Mutating an antibody Fv against Arabidopsis At5g54830

The target comes from At5g54830, a cytochrome b561, DM13 and DOMON domain-containing protein of Arabidopsis thaliana: SSLIGHESEFKMLQHQLRGVFTVVDDCSFRVSRFDMLSGSEVHWWGAMSSDFDNMTNDGFVISDQKLNQTFKNSSFIVRLLGNVTWDKLGVVSVWDLPTASDFGHVLLS

The starting binder is an antibody Fv: VH: QVQLQQSGPRLVRPSQTLSLTCAISGDSVSSNSAAWSWIRQSPSRGLEWLGRTYYRSKWYNDYAVSVKSRITVNPDTSRNQFTLQLNSVTPEDTALYYCARGRHYWGFDYWGQGTLVTVSS VL: QSALTQPASVSGSPGQSITISCTGTSSDVGGYNYVSWYQQHPDKAPKVLLYYVSNRPSGVSSRFSGSKSGNTASLTISGLQAEDQADYHCSSYTSSSTLVFGGGTKLTVL

The target site is mostly loop: Gln14 to Gln16, Leu37 to Glu41, and Leu97 to Thr99. Ala100 and Ser101 lie in a strand, while Phe52, Thr56 and Asn57 are helical. Binder residues are marked HC (heavy chain) or LC (light chain) and numbered sequentially along each chain.

Nothing here is measured in a lab; both the structures and the effects of mutations are computer predictions. Each variant is built on and compared with the reference, the best design so far. The first reference is the starting Fv, which has no reliable predicted placement on the target.

Variant 1. Problem: What does HC histidine 104 to phenylalanine do in CDR-H3? Solution: It is expected to make no difference. With either ring, the Fv has no settled position, so there are no dependable contacts to compare. The reference stays.

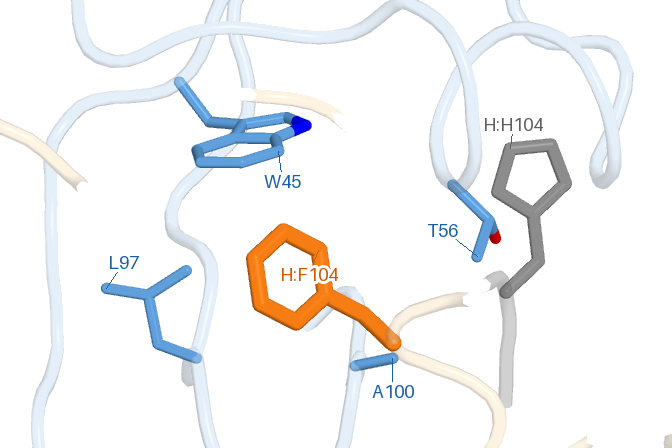
HC histidine 104 to phenylalanine, overlaid near target Trp45, Thr56, Leu97 and Ala100, with the old side chain gray, the new one orange and target residues blue. In every panel, a dashed line is a polar contact in that particular model; the text counts only contacts that most of the models share.

Variant 2. Problem: What about HC histidine 104 to arginine, with LC glycine 31 to serine in CDR-L1? Solution: Again the predicted effect is neutral. A long cationic side chain and an added hydroxyl leave the placement uncertain, and neither is kept.

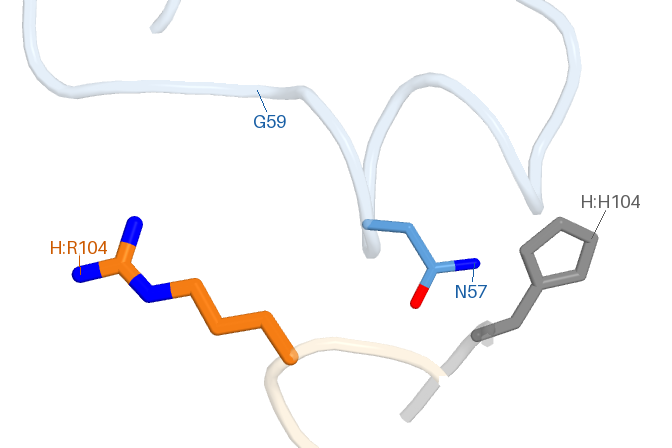
HC histidine 104 to arginine, overlaid near target Asn57 and Gly59.

Variant 3. Problem: How does HC tyrosine 60 to arginine fare in CDR-H2? Solution: It is expected neither to help nor to hurt. Trading the aromatic ring for a charge yields no defined interface. Although essentially tied with the start, this variant becomes the reference.

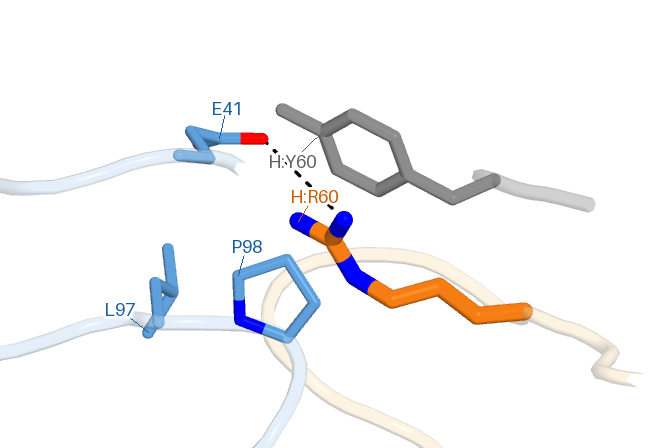
HC tyrosine 60 to arginine, with target Glu41, Leu97 and Pro98.

Variant 4. Problem: What follows from HC arginine 60 to tyrosine, HC histidine 104 to tyrosine and HC tyrosine 105 to leucine? Solution: The prediction is just as poor. Restoring the CDR-H2 ring and shifting a tyrosine along CDR-H3 do not settle the Fv, so the reference stands.

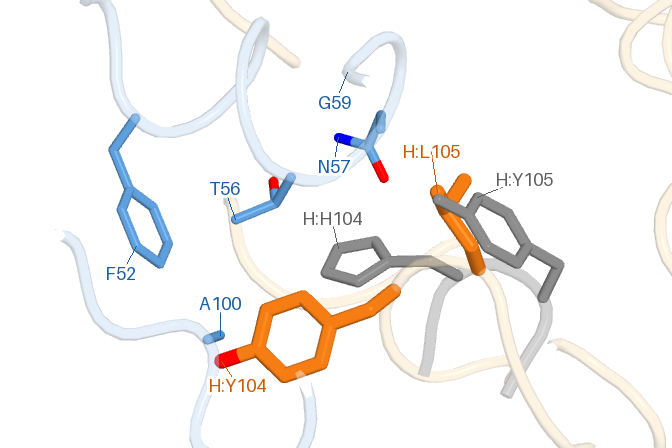
HC tyrosine 105 to leucine and HC histidine 104 to tyrosine, overlaid near target Phe52, Thr56, Asn57 and Ala100.

Variant 5. Problem: What if HC arginine 60 to tyrosine and HC histidine 104 to tyrosine come with HC glycine 102 to alanine? Solution: No change is expected. Alanine generally restricts a backbone more than glycine, but placing it here in CDR-H3 produces no trustworthy contacts. The variant is dropped.

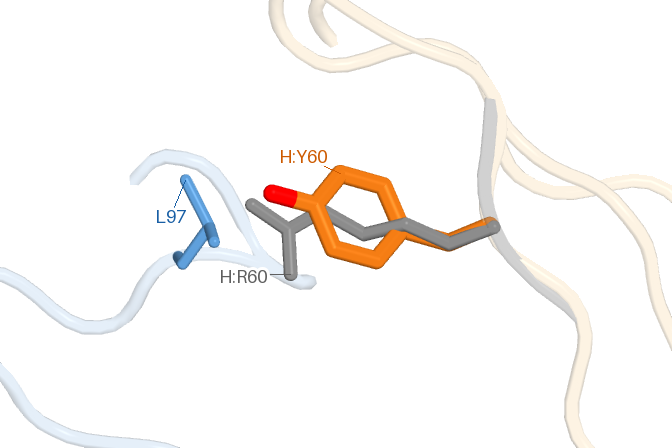
HC arginine 60 to tyrosine, overlaid near target Leu97.

Variant 6. Problem: How do HC arginine 60 to tyrosine and HC histidine 104 to tyrosine fare alongside LC tyrosine 52 to histidine? Solution: The set is predicted to be neutral. With a smaller, more polar ring in CDR-L2, the docking remains unresolved and the reference is unchanged.

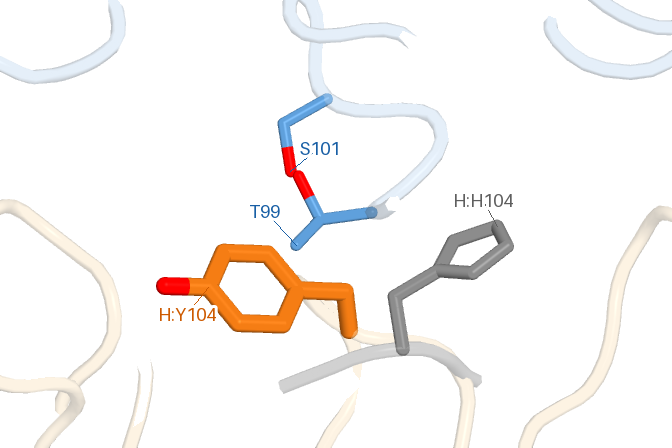
HC histidine 104 to tyrosine, overlaid near target Thr99 and Ser101.

Variant 7. Problem: What happens when HC serine 57 to asparagine joins HC arginine 60 to tyrosine and HC histidine 104 to tyrosine? Solution: Neither help nor harm is expected. An amide in place of a CDR-H2 hydroxyl leaves the Fv without a clear footing, and nothing carries forward.

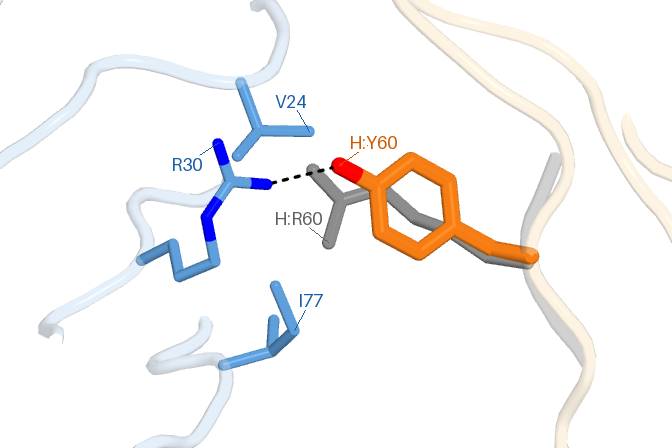
HC arginine 60 to tyrosine, overlaid near target Val24, Arg30 and Ile77.

Variant 8. Problem: What is the effect of HC arginine 52 to tyrosine, HC arginine 60 to tyrosine, HC histidine 104 to tyrosine, HC glycine 107 to alanine and LC glycine 31 to serine? Solution: Together they are expected to help greatly, and this becomes the reference. A defined interface appears. In CDR-H2, HC Tyr52 rests against target Pro98, and HC Tyr60 against target Glu41 and Leu97. HC Tyr104 meets target Phe52, LC Ser31 grazes target Gln16 and Leu37, and HC Ala107 makes no lasting contact. Aromatic rings plausibly suit these proline, leucine and phenylalanine surfaces. Only HC Tyr52 and HC Ala107 are previously untried, so new packing or a stiffer CDR-H3 may matter, but no mutation can be credited alone.

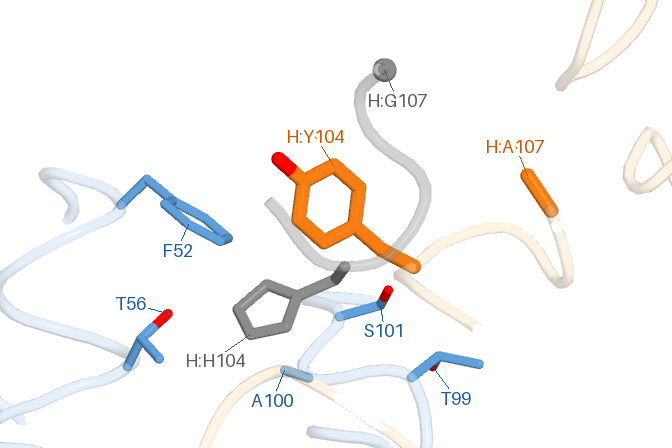
HC histidine 104 to tyrosine and HC glycine 107 to alanine, with target Phe52, Thr56, Thr99, Ala100 and Ser101.

Variant 9. Problem: What comes of HC alanine 35 to valine, HC tyrosine 104 to arginine and LC arginine 56 to glutamine? Solution: The trio is expected to help and is kept. In CDR-H1, HC Ala35 only brushes target Pro98, whereas the bulkier valine sits against it, perhaps filling a gap. HC Trp106 now reaches that proline too. HC Arg104 retains the contact with target Phe52, consistent with arginine's ability to lie along an aromatic face. LC position 56 has no consistent contact before or after. Individual contributions remain unresolved.

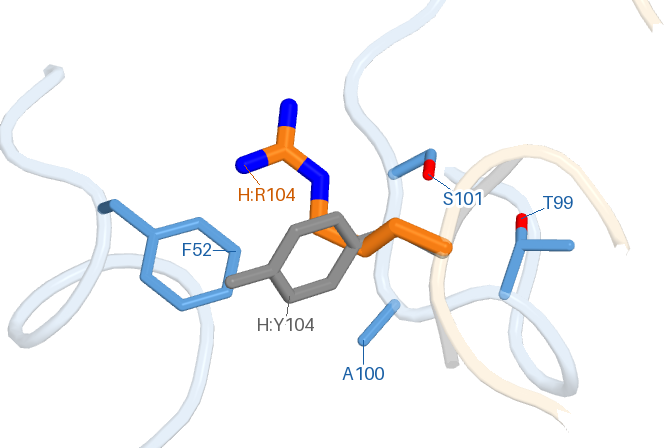
HC tyrosine 104 to arginine, with target Phe52, Thr99, Ala100 and Ser101.

Variant 10. Problem: How does the Fv respond to HC serine 33 to leucine, HC tyrosine 60 to histidine and LC tyrosine 32 to proline? Solution: This is expected to hurt badly, and the reference holds. The Fv loses its reliable placement. In the reference, LC Tyr32 lies against target His15 and Leu37 and hydrogen-bonds to target Ser38, including its backbone. Proline has neither the aromatic ring nor the hydroxyl and may distort CDR-L1. However, HC His60 may also cover target Glu41 and Leu97 less well, and HC Leu33 may crowd target Ala100, which the serine just reaches.

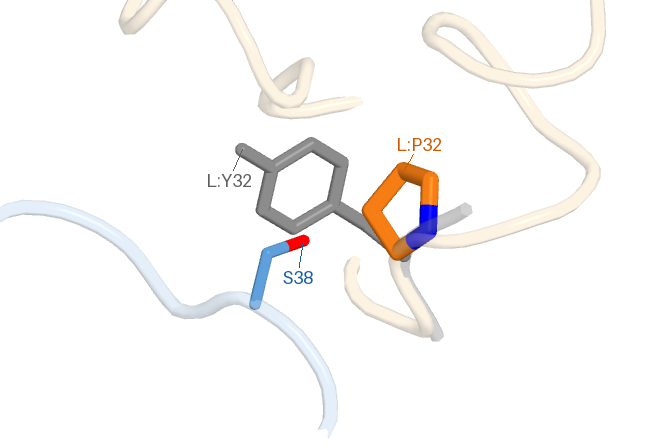
LC tyrosine 32 to proline, overlaid near target Ser38.

Variant 11. Problem: What do LC tyrosine 32 to serine and LC serine 97 to tyrosine do together? Solution: They are expected to hurt severely and are discarded. Placement again becomes uncertain. LC Ser32 keeps a hydroxyl but lacks the ring that covers target His15 and Leu37. In CDR-L3, LC Ser97 hydrogen-bonds to the backbone of target Gly39, a close approach that may not accommodate tyrosine. Both large setbacks remove LC Tyr32, which suggests its importance without isolating it.

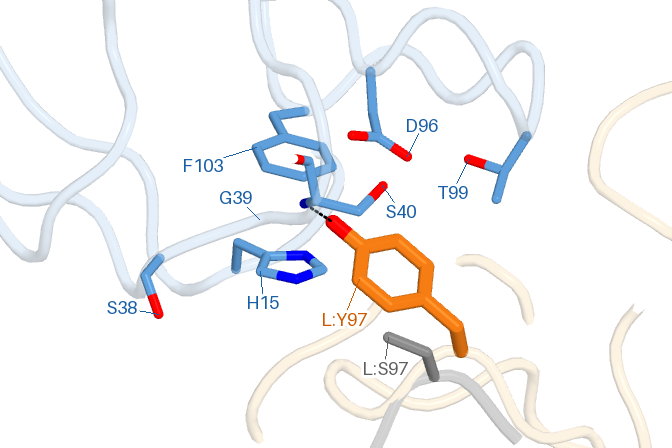
LC serine 97 to tyrosine, overlaid near target His15, Ser38, Gly39 and Ser40.

Variant 12. Problem: What results from HC serine 31 to arginine, HC serine 37 to asparagine and HC arginine 103 to threonine? Solution: These mutations are expected to help slightly, and all enter the reference. None of the positions steadily touches the target before or after, so their own contacts do not explain the gain. Elsewhere, HC Arg104 gains a hydrogen bond to target Ser101 and LC Ser97 settles against target Ser40, possibly through small loop adjustments.

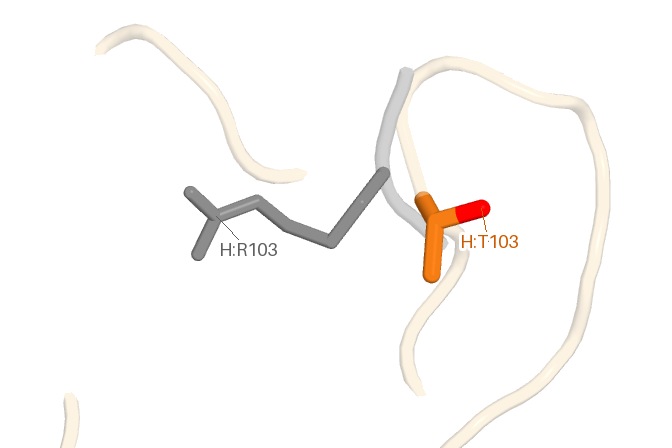
HC arginine 103 to threonine, with no target residue near enough to draw.

Variant 13. Problem: What does HC tyrosine 105 to histidine do alone? Solution: Little change is expected, and the reference keeps its tyrosine. Neither ring engages the target consistently. Hydrogen bonds appear from HC Arg104 to the target Thr99 backbone and from LC Tyr93 to the target Gly39 backbone. Meanwhile HC Arg104, LC Tyr32 and LC Ser97 lose packing against target Thr99, Leu37 and Ser40, respectively. These shifts may roughly cancel.

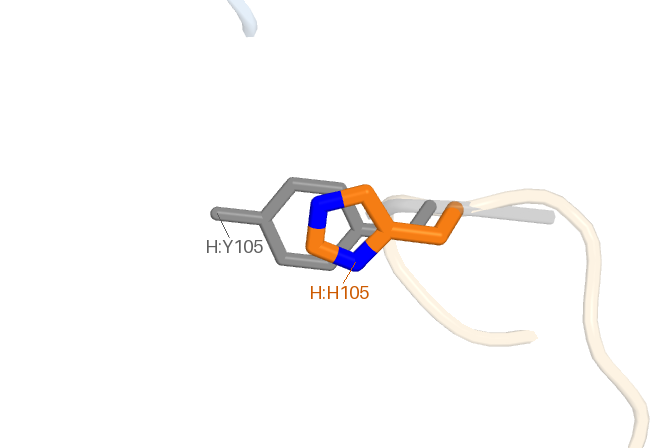
HC tyrosine 105 to histidine, with no target residue within drawing range.

Variant 14. Problem: What if HC tyrosine 105 to histidine comes with LC serine 31 to asparagine and LC serine 97 to asparagine? Solution: The combination is expected to hurt a little and is set aside. HC His105 still lacks steady contact, and LC Asn31 skims target Gln16 and Leu37 as serine does. LC Asn97 stays against target Ser40 and hydrogen-bonds to it, giving up the target Gly39 backbone. Target Ser40 also gains a hydrogen bond with HC Tyr52 and loses one with LC Tyr93, while HC Tyr54 comes off target Leu97. The longer amide may unsettle a closely fitted polar network.

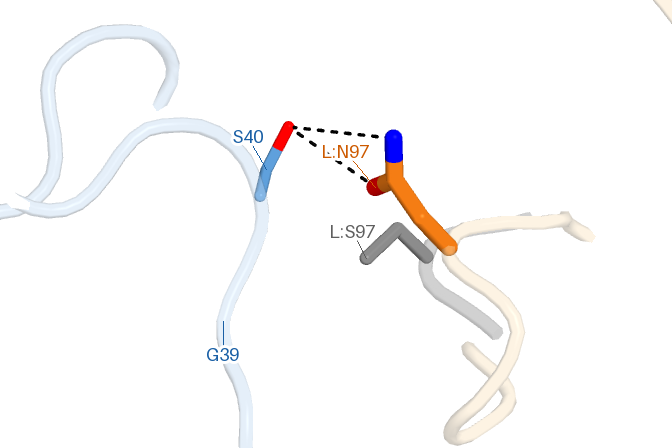
LC serine 97 to asparagine, with target Gly39 and Ser40.

Variant 15. Problem: How do HC serine 33 to threonine and LC tyrosine 52 to histidine fare? Solution: The pair is expected to help, giving a new reference. HC Ser33 by now has no steady contact, while threonine lightly touches target Phe52, Thr56 and Ala100. Its extra methyl group may fill a small space. Neither residue at LC position 52 holds a target contact, though an indirect contribution remains possible.

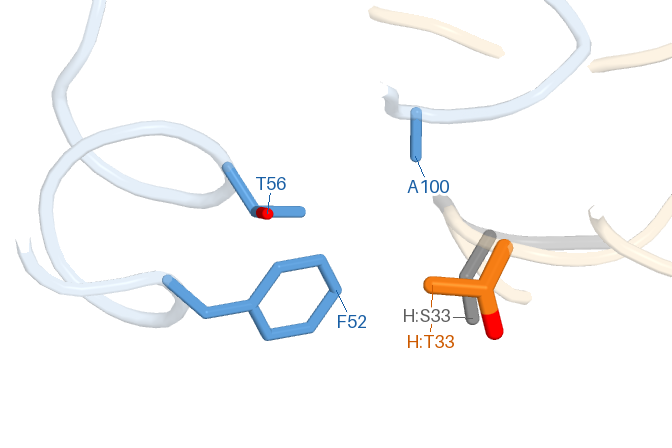
HC serine 33 to threonine, with target Phe52, Thr56 and Ala100.

Variant 15 is the best design overall, with a predicted interface that is confident and far better than the start: VH: QVQLQQSGPRLVRPSQTLSLTCAISGDSVSRNTAVWNWIRQSPSRGLEWLGYTYYRSKWYNDYAVSVKSRITVNPDTSRNQFTLQLNSVTPEDTALYYCARGTRYWAFDYWGQGTLVTVSS VL: QSALTQPASVSGSPGQSITISCTGTSSDVGSYNYVSWYQQHPDKAPKVLLYHVSNQPSGVSSRFSGSKSGNTASLTISGLQAEDQADYHCSSYTSSSTLVFGGGTKLTVL

It differs from the start by HC Arg31, Thr33, Val35, Asn37, Tyr52, Thr103, Arg104 and Ala107, and by LC Ser31, His52 and Gln56.

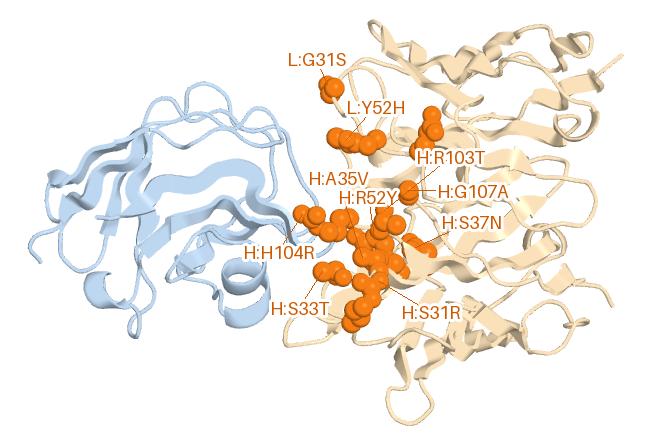
The whole final complex, with the target pale blue, the binder pale orange and side chains that differ from the start as orange spheres.

Against this target, the predictions favor broad packing surfaces around target Leu97 and Pro98, supplied by HC Val35 and the aromatic HC Tyr54, Tyr60 and Trp106. HC Arg56 adds packing and hydrogen bonds to that loop's backbone. At HC position 104 they favor a long hydrogen-bond donor: arginine lies against target Phe52 and Thr99 and bonds to target Ser101 and the backbone of target Thr99 and Ala100, although it does not rescue the starting Fv. Nearby, HC Asn32 bonds to target Asn57, and a compact threonine appears to suit HC position 33.

On the light chain, the predictions favor tyrosines and small hydroxyl side chains. LC Tyr32 spans target His15, Leu37 and Ser38, LC Tyr34 engages target Gln14 and His15, and LC Tyr93 bonds to target Ser40. The LC Ser95 backbone bonds to target Ser38, and LC Ser97 to the target Gly39 backbone. The changes to avoid are removing the ring of LC Tyr32, enlarging LC Ser97, and possibly introducing HC Leu33 or HC His60, though each warning rests on variants with several mutations.